The target is a protein from Deinococcus that contains an RNA polymerase sigma-70 region 2 domain, and the sequence used may cover only part of it. The site is mostly helical and mixes hydrophobic side chains with several arginines. The binder is a 119-residue nanobody, numbered sequentially along its chain rather than by an antibody scheme. All structures and binding outcomes here come from a prediction model, and none has been measured in an experiment.

Target sequence: MEQDLRDIFRDPSSDQALQDSAILLQGLADGDEAALCLLHRQYAGQLLTLAMRQGLSNPEQAVEDAFMLMYRSAGCFTRCALEPSIWIIGMAFWHFRRMRSDSVGSP

Starting nanobody: QVQLVESGGGLVQAGGSLRLSCTASGRTSDLFNMAWFRQAPGKEREFLATVLLELDITYYMDSVKGRFTISRDKGKNTVYLQMDSLKPEDTAVYYCTALEPGDEPYDYWGQGTQVTVSS

Predicted starting complex, target first:
């Protein structure tokens, strides 16, 4: 069964200043910090909601750390053949799960 | 490090089915996805399907939707590619891959398994 991730997540395109996420991810892969800033504007609110749903102790920091992970890992986007929003949300969720696994008393 | 081992390739008649397996071993808890690619002689590698391990969500290229299914056994760190209605043009080496994100992102690749579809 395929799952359409667009049905799960709020559409980030409501802002008139939005950029094509694929172009921004390519810019990120090229080390363009302006692209990081624009991606943050488009996705940070949605990712903050996800971080809160994961029960993280510091969801704002988790979102910022997730964007830094995306910056460091952006070359992987070009190799994954995923839609940009799926990659962005997937990478953030991967990171948030790791923050939960660092909880005290959980090996 | 992560090691990927494919199995299940072989010779099958057109219209038949085959299931490929890929088992990941080593430090697998940090993998983002596992995926299948293929490469026919003289052609570029072609992405087929992936499963995102934390979300357990699958994604397929249009060329294989409806014929190929990716699935996994979480307890064995194994993903499968079920291939139905096989055609001679599906003949290729099939590769299992996995991505580890982080400070030094890394793509792991298996050695590949040959699938040959005869008419």
């Amino acid at each position: 069964m395929e799952q359409d991730l667009r049905d799960i997540f709020r559409d980030p395109s409501s802002d008139q200043a939005l950029q094509d996420s694929a172009i921004l991810l390519q810019g990120l892969a090229d080390g363009d910090e302006a692209a990081l800033c624009l991606l943050h504007r488009q996705y940070a609110g949605q990712l903050l909601t996800l971080a809160m749903r994961q029960g993280l102790s510091n969801p704002e920091q988790a979102v910022e750390d997730a964007f830094m992970l995306m910056y460091r890992s952006a070359g992987c986007f070009t190799r994954c053949a995923l839609e940009p929003s799926i990659w962005i949300i997937g990478m953030a969720f991967w990171h948030f799960r790791r923050m939960r696994s660092d909880s005290v008393g959980s090996p | 490090q992560v090691q990927l081992v494919e199995s299940g390739g072989g010779l099958v008649q057109a219209g038949g089915s085959l299931r490929l397996s890929c088992t990941a071993s080593g430090r697998t808890s940090d993998l983002f996805n596992m995926a299948w690619f293929r490469q026919a002689p003289g052609k570029e590698r072609e992405f087929l399907a992936t499963v995102l391990l934390e979300l357990d969500i699958t994604y397929y290229m249009d060329s294989v939707k409806g014929r190929f299914t990716i699935s996994r056994d979480k307890g064995k760190n194994t993903v499968y590619l079920q291939m139905d209605s096989l055609k001679p043009e599906d003949t290729a080496v099939y590769y299992c891959t996995a991505l580890e994100p982080g400070d030094e992102p890394y793509d792991y690749w298996g050695q590949g398994t040959q699938v040959t579809v005869s008419s």

On the target, the site includes a helical stretch from Leu69 to Cys80, a loop holding Ala81 and Leu82, and a helix from Ile86 to Arg98. Each round makes one mutation in the best design so far and is judged against that design.

Round 1 mutates phenylalanine 32 to valine in CDR1, and predicted binding is far weaker. Phe32 nestles among the target's Leu82, Trp87, Gly90, Met91 and Trp94, whereas the valine variant cannot be placed on the target reliably. Valine is probably too short to fill this hydrophobic hollow.

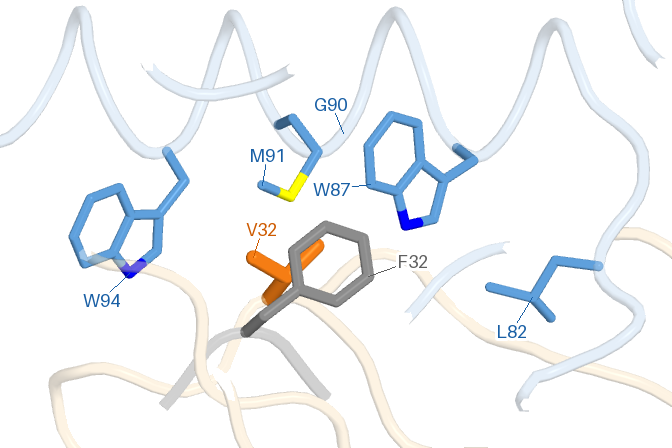
Phenylalanine 32 to valine near the target's Leu82, Trp87, Met91 and Trp94, with the old side chain gray, the new one orange and target residues blue. Each close-up shows one of several predicted models, with close polar atoms joined by dashes; some don't hold up in repeat predictions, and the text doesn't count them.

In round 2, aspartate 30 to glutamine in CDR1 leaves predicted binding about the same. Asp30 forms a salt bridge with the target's Arg98 and a backbone hydrogen bond to Trp94. Gln30 hydrogen bonds to Arg98 instead, and the binder's Leu31 takes over the backbone bond, which may offset the loss. Asp30 stays.

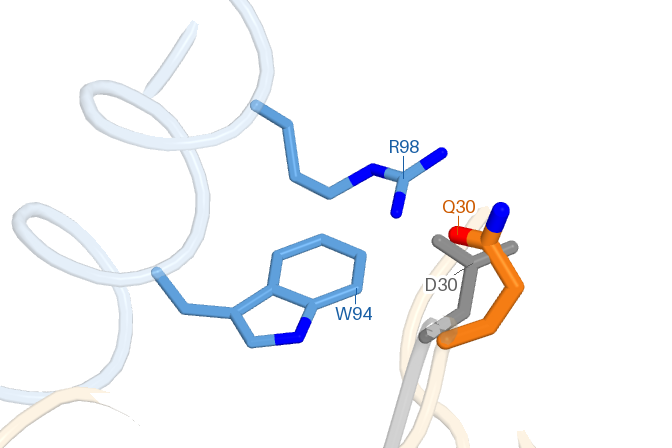
Aspartate 30 to glutamine, with the target's Trp94 and Arg98.

Round 3 changes aspartate 107 to serine in CDR3, with little effect on the modelled interaction. Asp107 lies against the target's Arg79 and pairs with its charge, while Ser107 offers it a hydrogen bond. A neutral polar partner seems sufficient, but brings no gain, so the mutation is not kept.

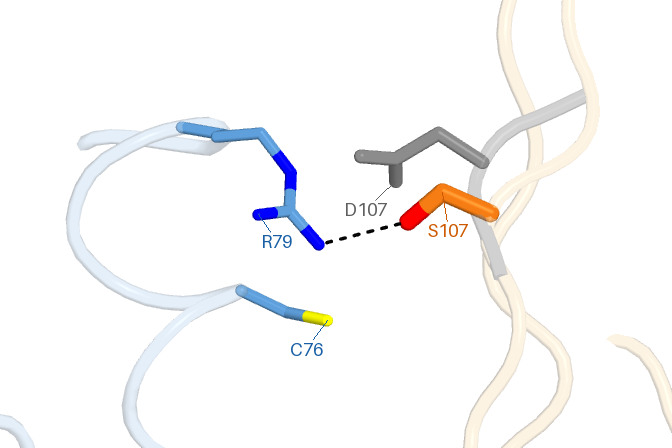
Aspartate 107 to serine, with the target's Cys76 and Arg79.

With glutamate 54 to aspartate in CDR2, the round 4 design is expected to be a stronger binder. Both acids touch the target's Phe93 and Arg97 and form a salt bridge with the arginine, but aspartate no longer reaches Trp94. The shorter side chain may hold the same charge pair with less flexibility to lose. This becomes the best design so far.

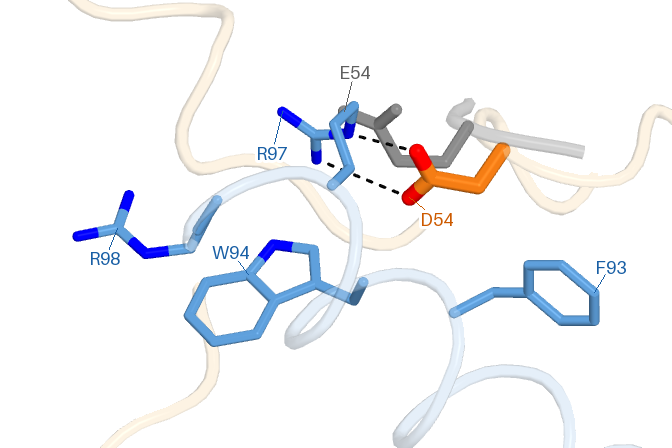
Glutamate 54 to aspartate, with the target's Phe93, Trp94, Arg97 and Arg98.

Round 5 mutates leucine 55 to lysine in CDR2, and the modelled interaction gets weaker. Both side chains rest on the target's Phe93, so the contacts alone do not explain the drop. A flexible, charged chain plausibly suits this nonpolar surface less well than a branched hydrocarbon.

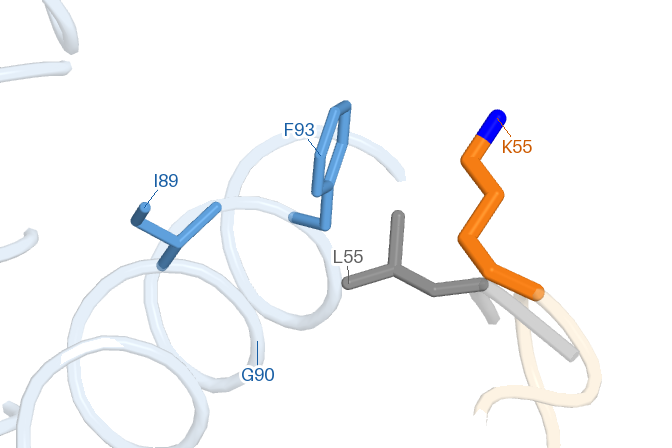
Leucine 55 to lysine, with the target's Ile89, Gly90 and Phe93.

Leucine 52 to lysine, the CDR2 mutation of round 6, is predicted to destabilize the complex severely. Leu52 sits against the target's Leu82, whereas Lys52 meets Gly90 instead. The likely cost is a lost hydrophobic contact together with a charge brought into nonpolar surroundings.

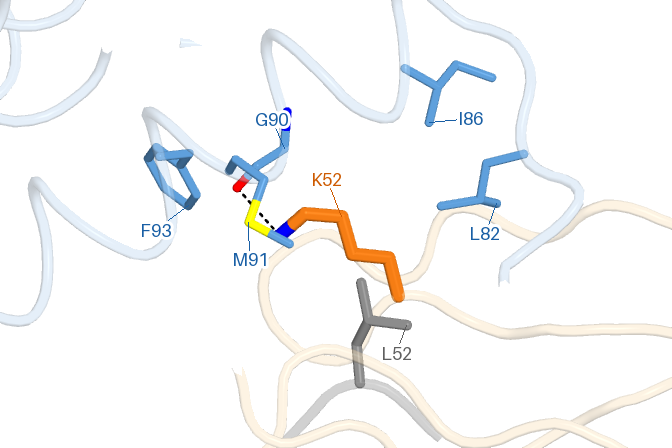
Leucine 52 to lysine, with the target's Leu82, Ile86, Gly90 and Phe93.

In round 7, glycine 102 becomes alanine in CDR3, and predicted binding is essentially unchanged. Either residue makes a backbone hydrogen bond to the target's Ser73. There appears to be room for a methyl group but no reward for it, and glycine is retained.

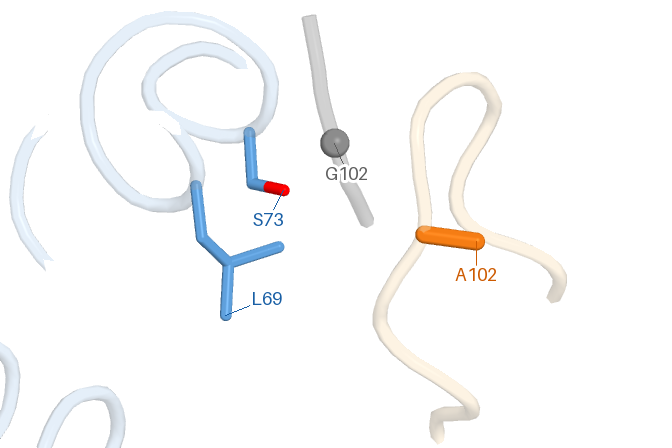
Glycine 102 to alanine, with the target's Leu69 and Ser73.

Round 8 mutates leucine 99 to phenylalanine in CDR3, which is predicted to stabilize the complex. Leu99 touches the target's Cys76, and the ring extends that contact to Ser73. Nearby in the binder, Pro101 gains contact with the target's Leu69, Pro105 meets Arg72, and the Gly102 backbone now bonds to Arg72, although Phe32 loses touch with Leu82. The larger side chain seems to seat the whole loop more snugly. Phe99 is carried forward with Asp54.

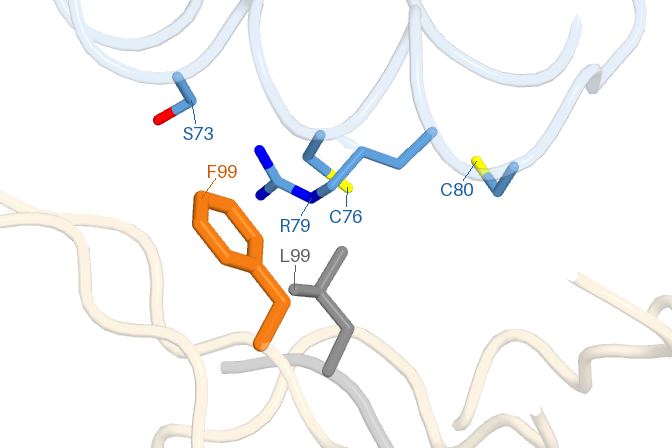
Leucine 99 to phenylalanine, with the target's Ser73, Cys76, Arg79 and Cys80.

After leucine 31 to arginine in CDR1, in round 9, predicted binding is much weaker. Leu31 only grazes the target's Trp94, yet the arginine variant has no dependable modelled position on the target. So slight a contact is unlikely to account for this, and repulsion from the target's Arg97 and Arg98 is a more plausible cause.

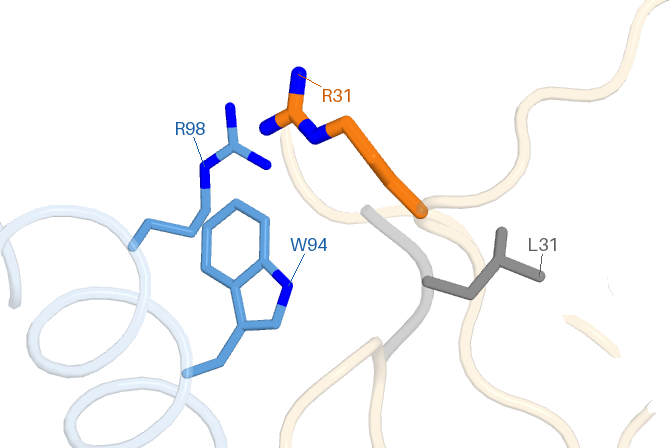
Leucine 31 to arginine, with the target's Trp94 and Arg98.

The round 10 design, carrying proline 101 to tyrosine in CDR3, is expected to be a far weaker binder. Pro101 fits among the target's Leu69, Met91 and Trp94, and with tyrosine the model settles on no trustworthy arrangement. The bulky ring may not fit, or the loop may depend on the rigidity of proline.

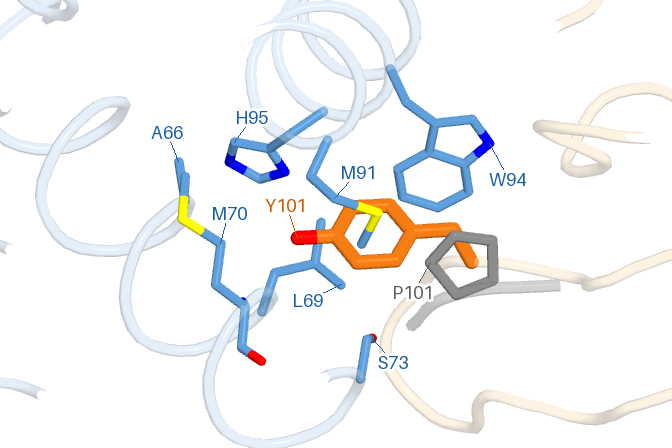
Proline 101 to tyrosine, overlaid on the earlier design's pose, with the target's Leu69, Met70, Ser73, Met91 and Trp94.

Round 11 changes leucine 55 to proline, and predicted binding is weaker. Pro55 still touches the target's Phe93 and the binder's Tyr59 picks up Glu83, but the binder's Leu52 parts from Leu82. Proline's constrained backbone probably reshapes CDR2 at its neighbor's expense.

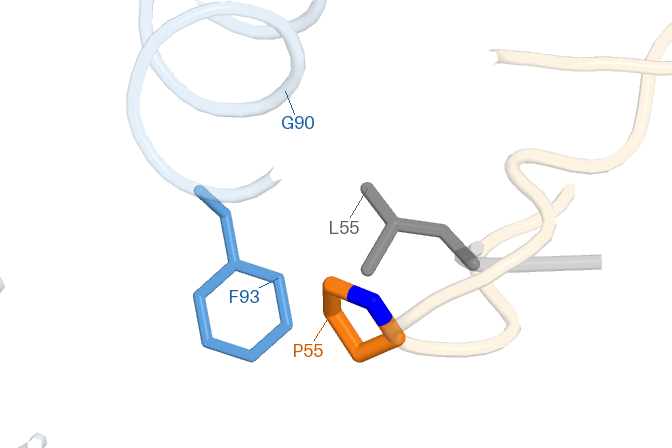
Leucine 55 to proline, with the target's Gly90 and Phe93.

In round 12, proline 101 to glutamine makes the modelled interaction much weaker. Gln101 keeps the contacts with the target's Leu69, Met91 and Trp94 and adds a hydrogen bond to Ser73, while the binder's Pro105 loses Arg72. Taken with the tyrosine result, this suggests that the position needs proline's compact, nonpolar ring or its hold on the loop, and that an extra hydrogen bond is no substitute.

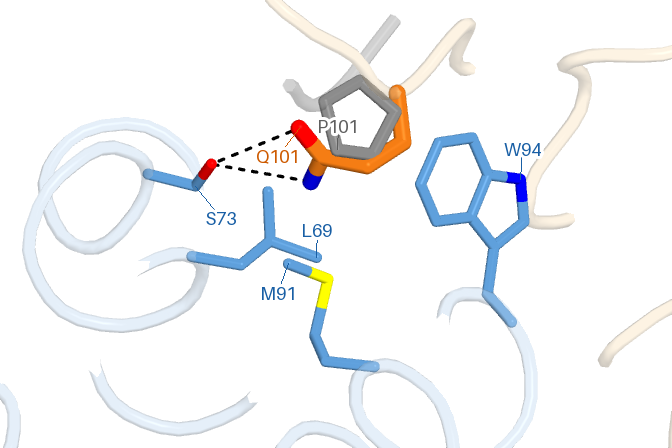
Proline 101 to glutamine, with the target's Leu69, Ser73, Met91 and Trp94.

Tyrosine 59 to serine in CDR2, tried in round 13, gives stronger predicted binding. Tyr59 leans on the target's Leu82, whereas Ser59 only brushes Ala81 and Leu82. The contacts do not explain the gain, though the tyrosine may crowd this target loop. Ser59 joins Asp54 and Phe99 in the best design so far.

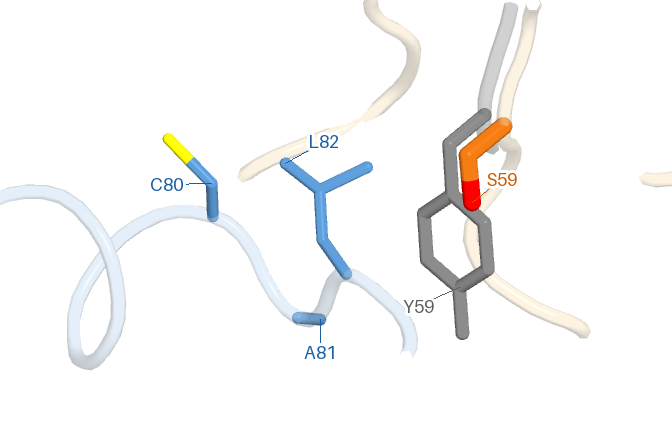
Tyrosine 59 to serine, with the target's Cys80, Ala81 and Leu82.

Round 14 mutates leucine 55 to isoleucine, and the modelled interaction holds steady. Ile55 meets the target's Phe93 just as leucine does. Set beside lysine and proline, this points to a preference for a branched hydrophobic side chain on an ordinary backbone. Leucine stays.

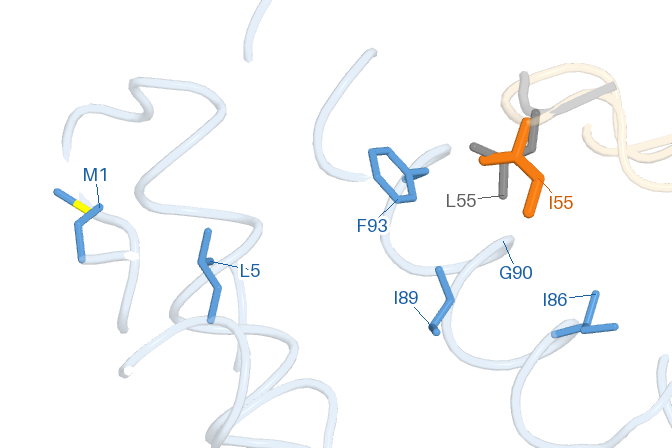
Leucine 55 to isoleucine, with the target's Leu5, Ile86, Ile89 and Phe93.

In round 15, aspartate 103 to tyrosine in CDR3 is predicted to leave the complex about as stable as before. The salt bridge to the target's Arg72 gives way to contact between the tyrosine and that arginine. Aromatic rings often associate favorably with arginine, which may make this an even trade. Asp103 is retained.

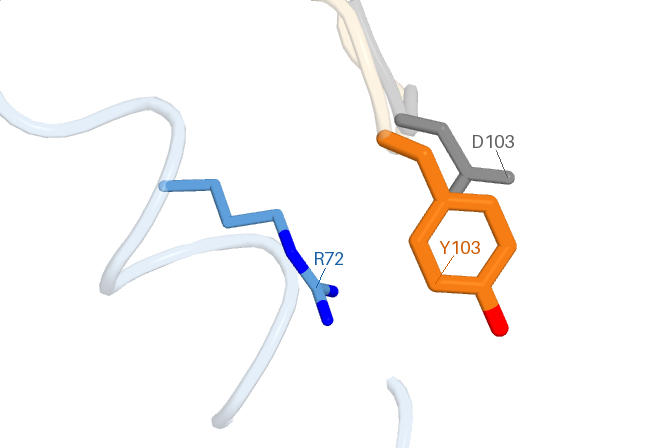
Aspartate 103 to tyrosine, with the target's Arg72.

Round 16 takes glycine 102 to tryptophan, and the design is expected to be a weaker binder. The backbone hydrogen bond to the target's Arg72 disappears, and Trp102 merely skims Leu69, Arg72, Ser73 and Arg98. Since alanine is tolerated, the likely problem is bulk that displaces the backbone without finding a pocket.

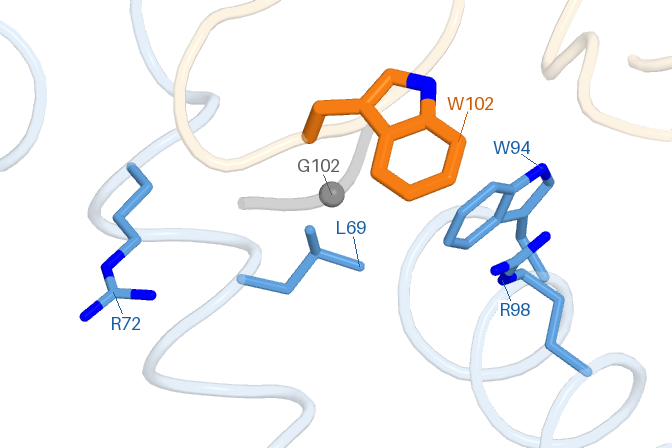
Glycine 102 to tryptophan, with the target's Leu69, Arg72, Trp94 and Arg98.

With aspartate 30 to asparagine in round 17, predicted binding hardly moves. Asn30 preserves the backbone bond to the target's Trp94 and replaces the salt bridge to Arg98 with a hydrogen bond, while the binder's Ser59 settles against Leu82. As with glutamine, the charge appears dispensable when a polar partner remains. The mutation is not adopted.

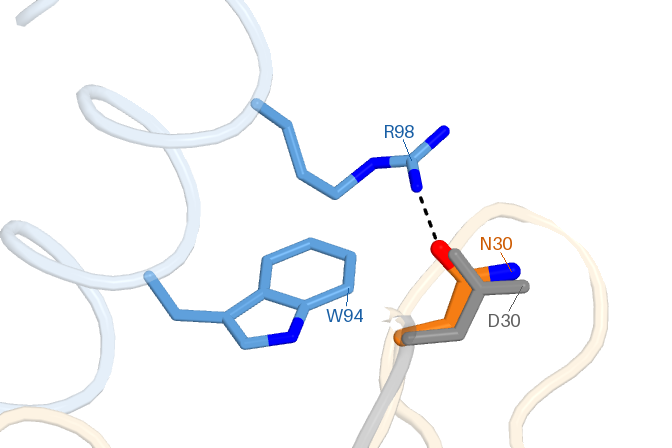
Aspartate 30 to asparagine, with the target's Trp94 and Arg98.

Round 18 changes leucine 31 to phenylalanine, with no appreciable change in the modelled interaction. Both residues make only glancing contact with the target's Trp94 and Arg97, and leucine is kept. Tolerance of a large neutral ring supports the inference that arginine's charge, more than its size, is the difficulty here.

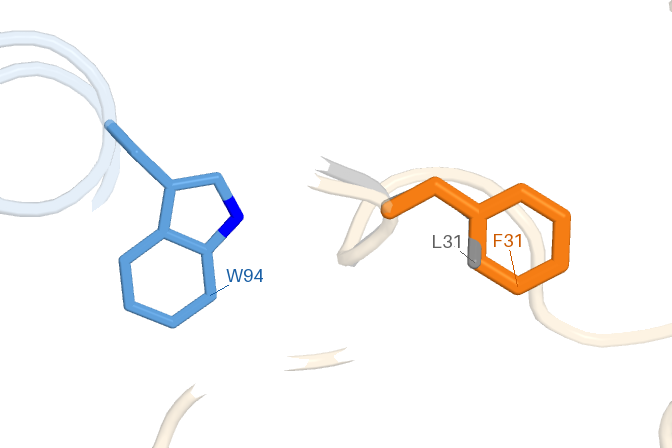
Leucine 31 to phenylalanine, with the target's Trp94.

The best design overall is that of round 13, which combines glutamate 54 to aspartate, leucine 99 to phenylalanine and tyrosine 59 to serine. It is expected to be a far stronger binder than the starting nanobody, and its interface is modelled with confidence.

Final nanobody: QVQLVESGGGLVQAGGSLRLSCTASGRTSDLFNMAWFRQAPGKEREFLATVLLDLDITSYMDSVKGRFTISRDKGKNTVYLQMDSLKPEDTAVYYCTAFEPGDEPYDYWGQGTQVTVSS

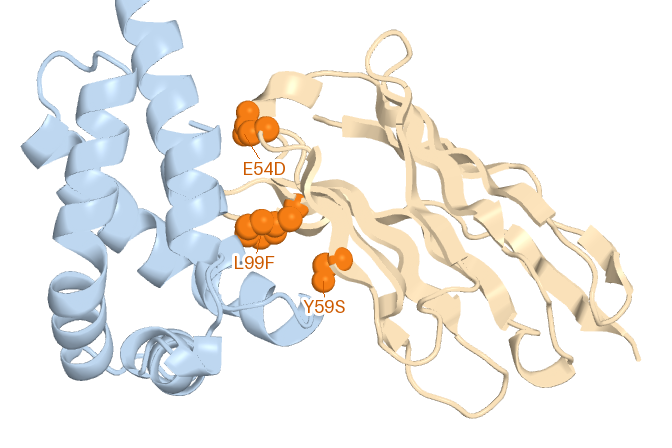
The whole final complex, with the target pale blue, the binder pale orange and the side chains that differ from the start as orange spheres.

The predictions favor a binder that covers this target's hydrophobic center with closely fitting side chains. The binder's Phe32 lies among the target's Cys76, Trp87, Gly90, Met91 and Trp94, its Pro101 meets Leu69, Met91 and Trp94, and its Phe99 covers Ser73 and Cys76. In CDR2, leucine or isoleucine at 55 suits the target's Phe93, leucine is preferred to lysine at 52, and a small serine is preferred to tyrosine at 59. Untested binder residues add further contacts, including Phe47 with the target's Cys80 and Ala81, Thr50 with Leu82, and Ile57 with Phe9 and Ile86.

Around that center, the target's arginines are met by binder acids: Arg97 by Asp54, Arg98 by Asp30, Arg72 by Asp103 and Arg79 by Asp107. Aspartate is favored over glutamate at 54, while an amide at 30, tyrosine at 103 or serine at 107 each serves about as well as the acid. Binder position 102 is best kept small, so that its backbone can bond to the target. The predictions argue against positive charge at binder positions 31, 52 and 55, proline at 55, tryptophan at 102, shrinking Phe32 to valine, and replacing Pro101 with a larger or polar residue.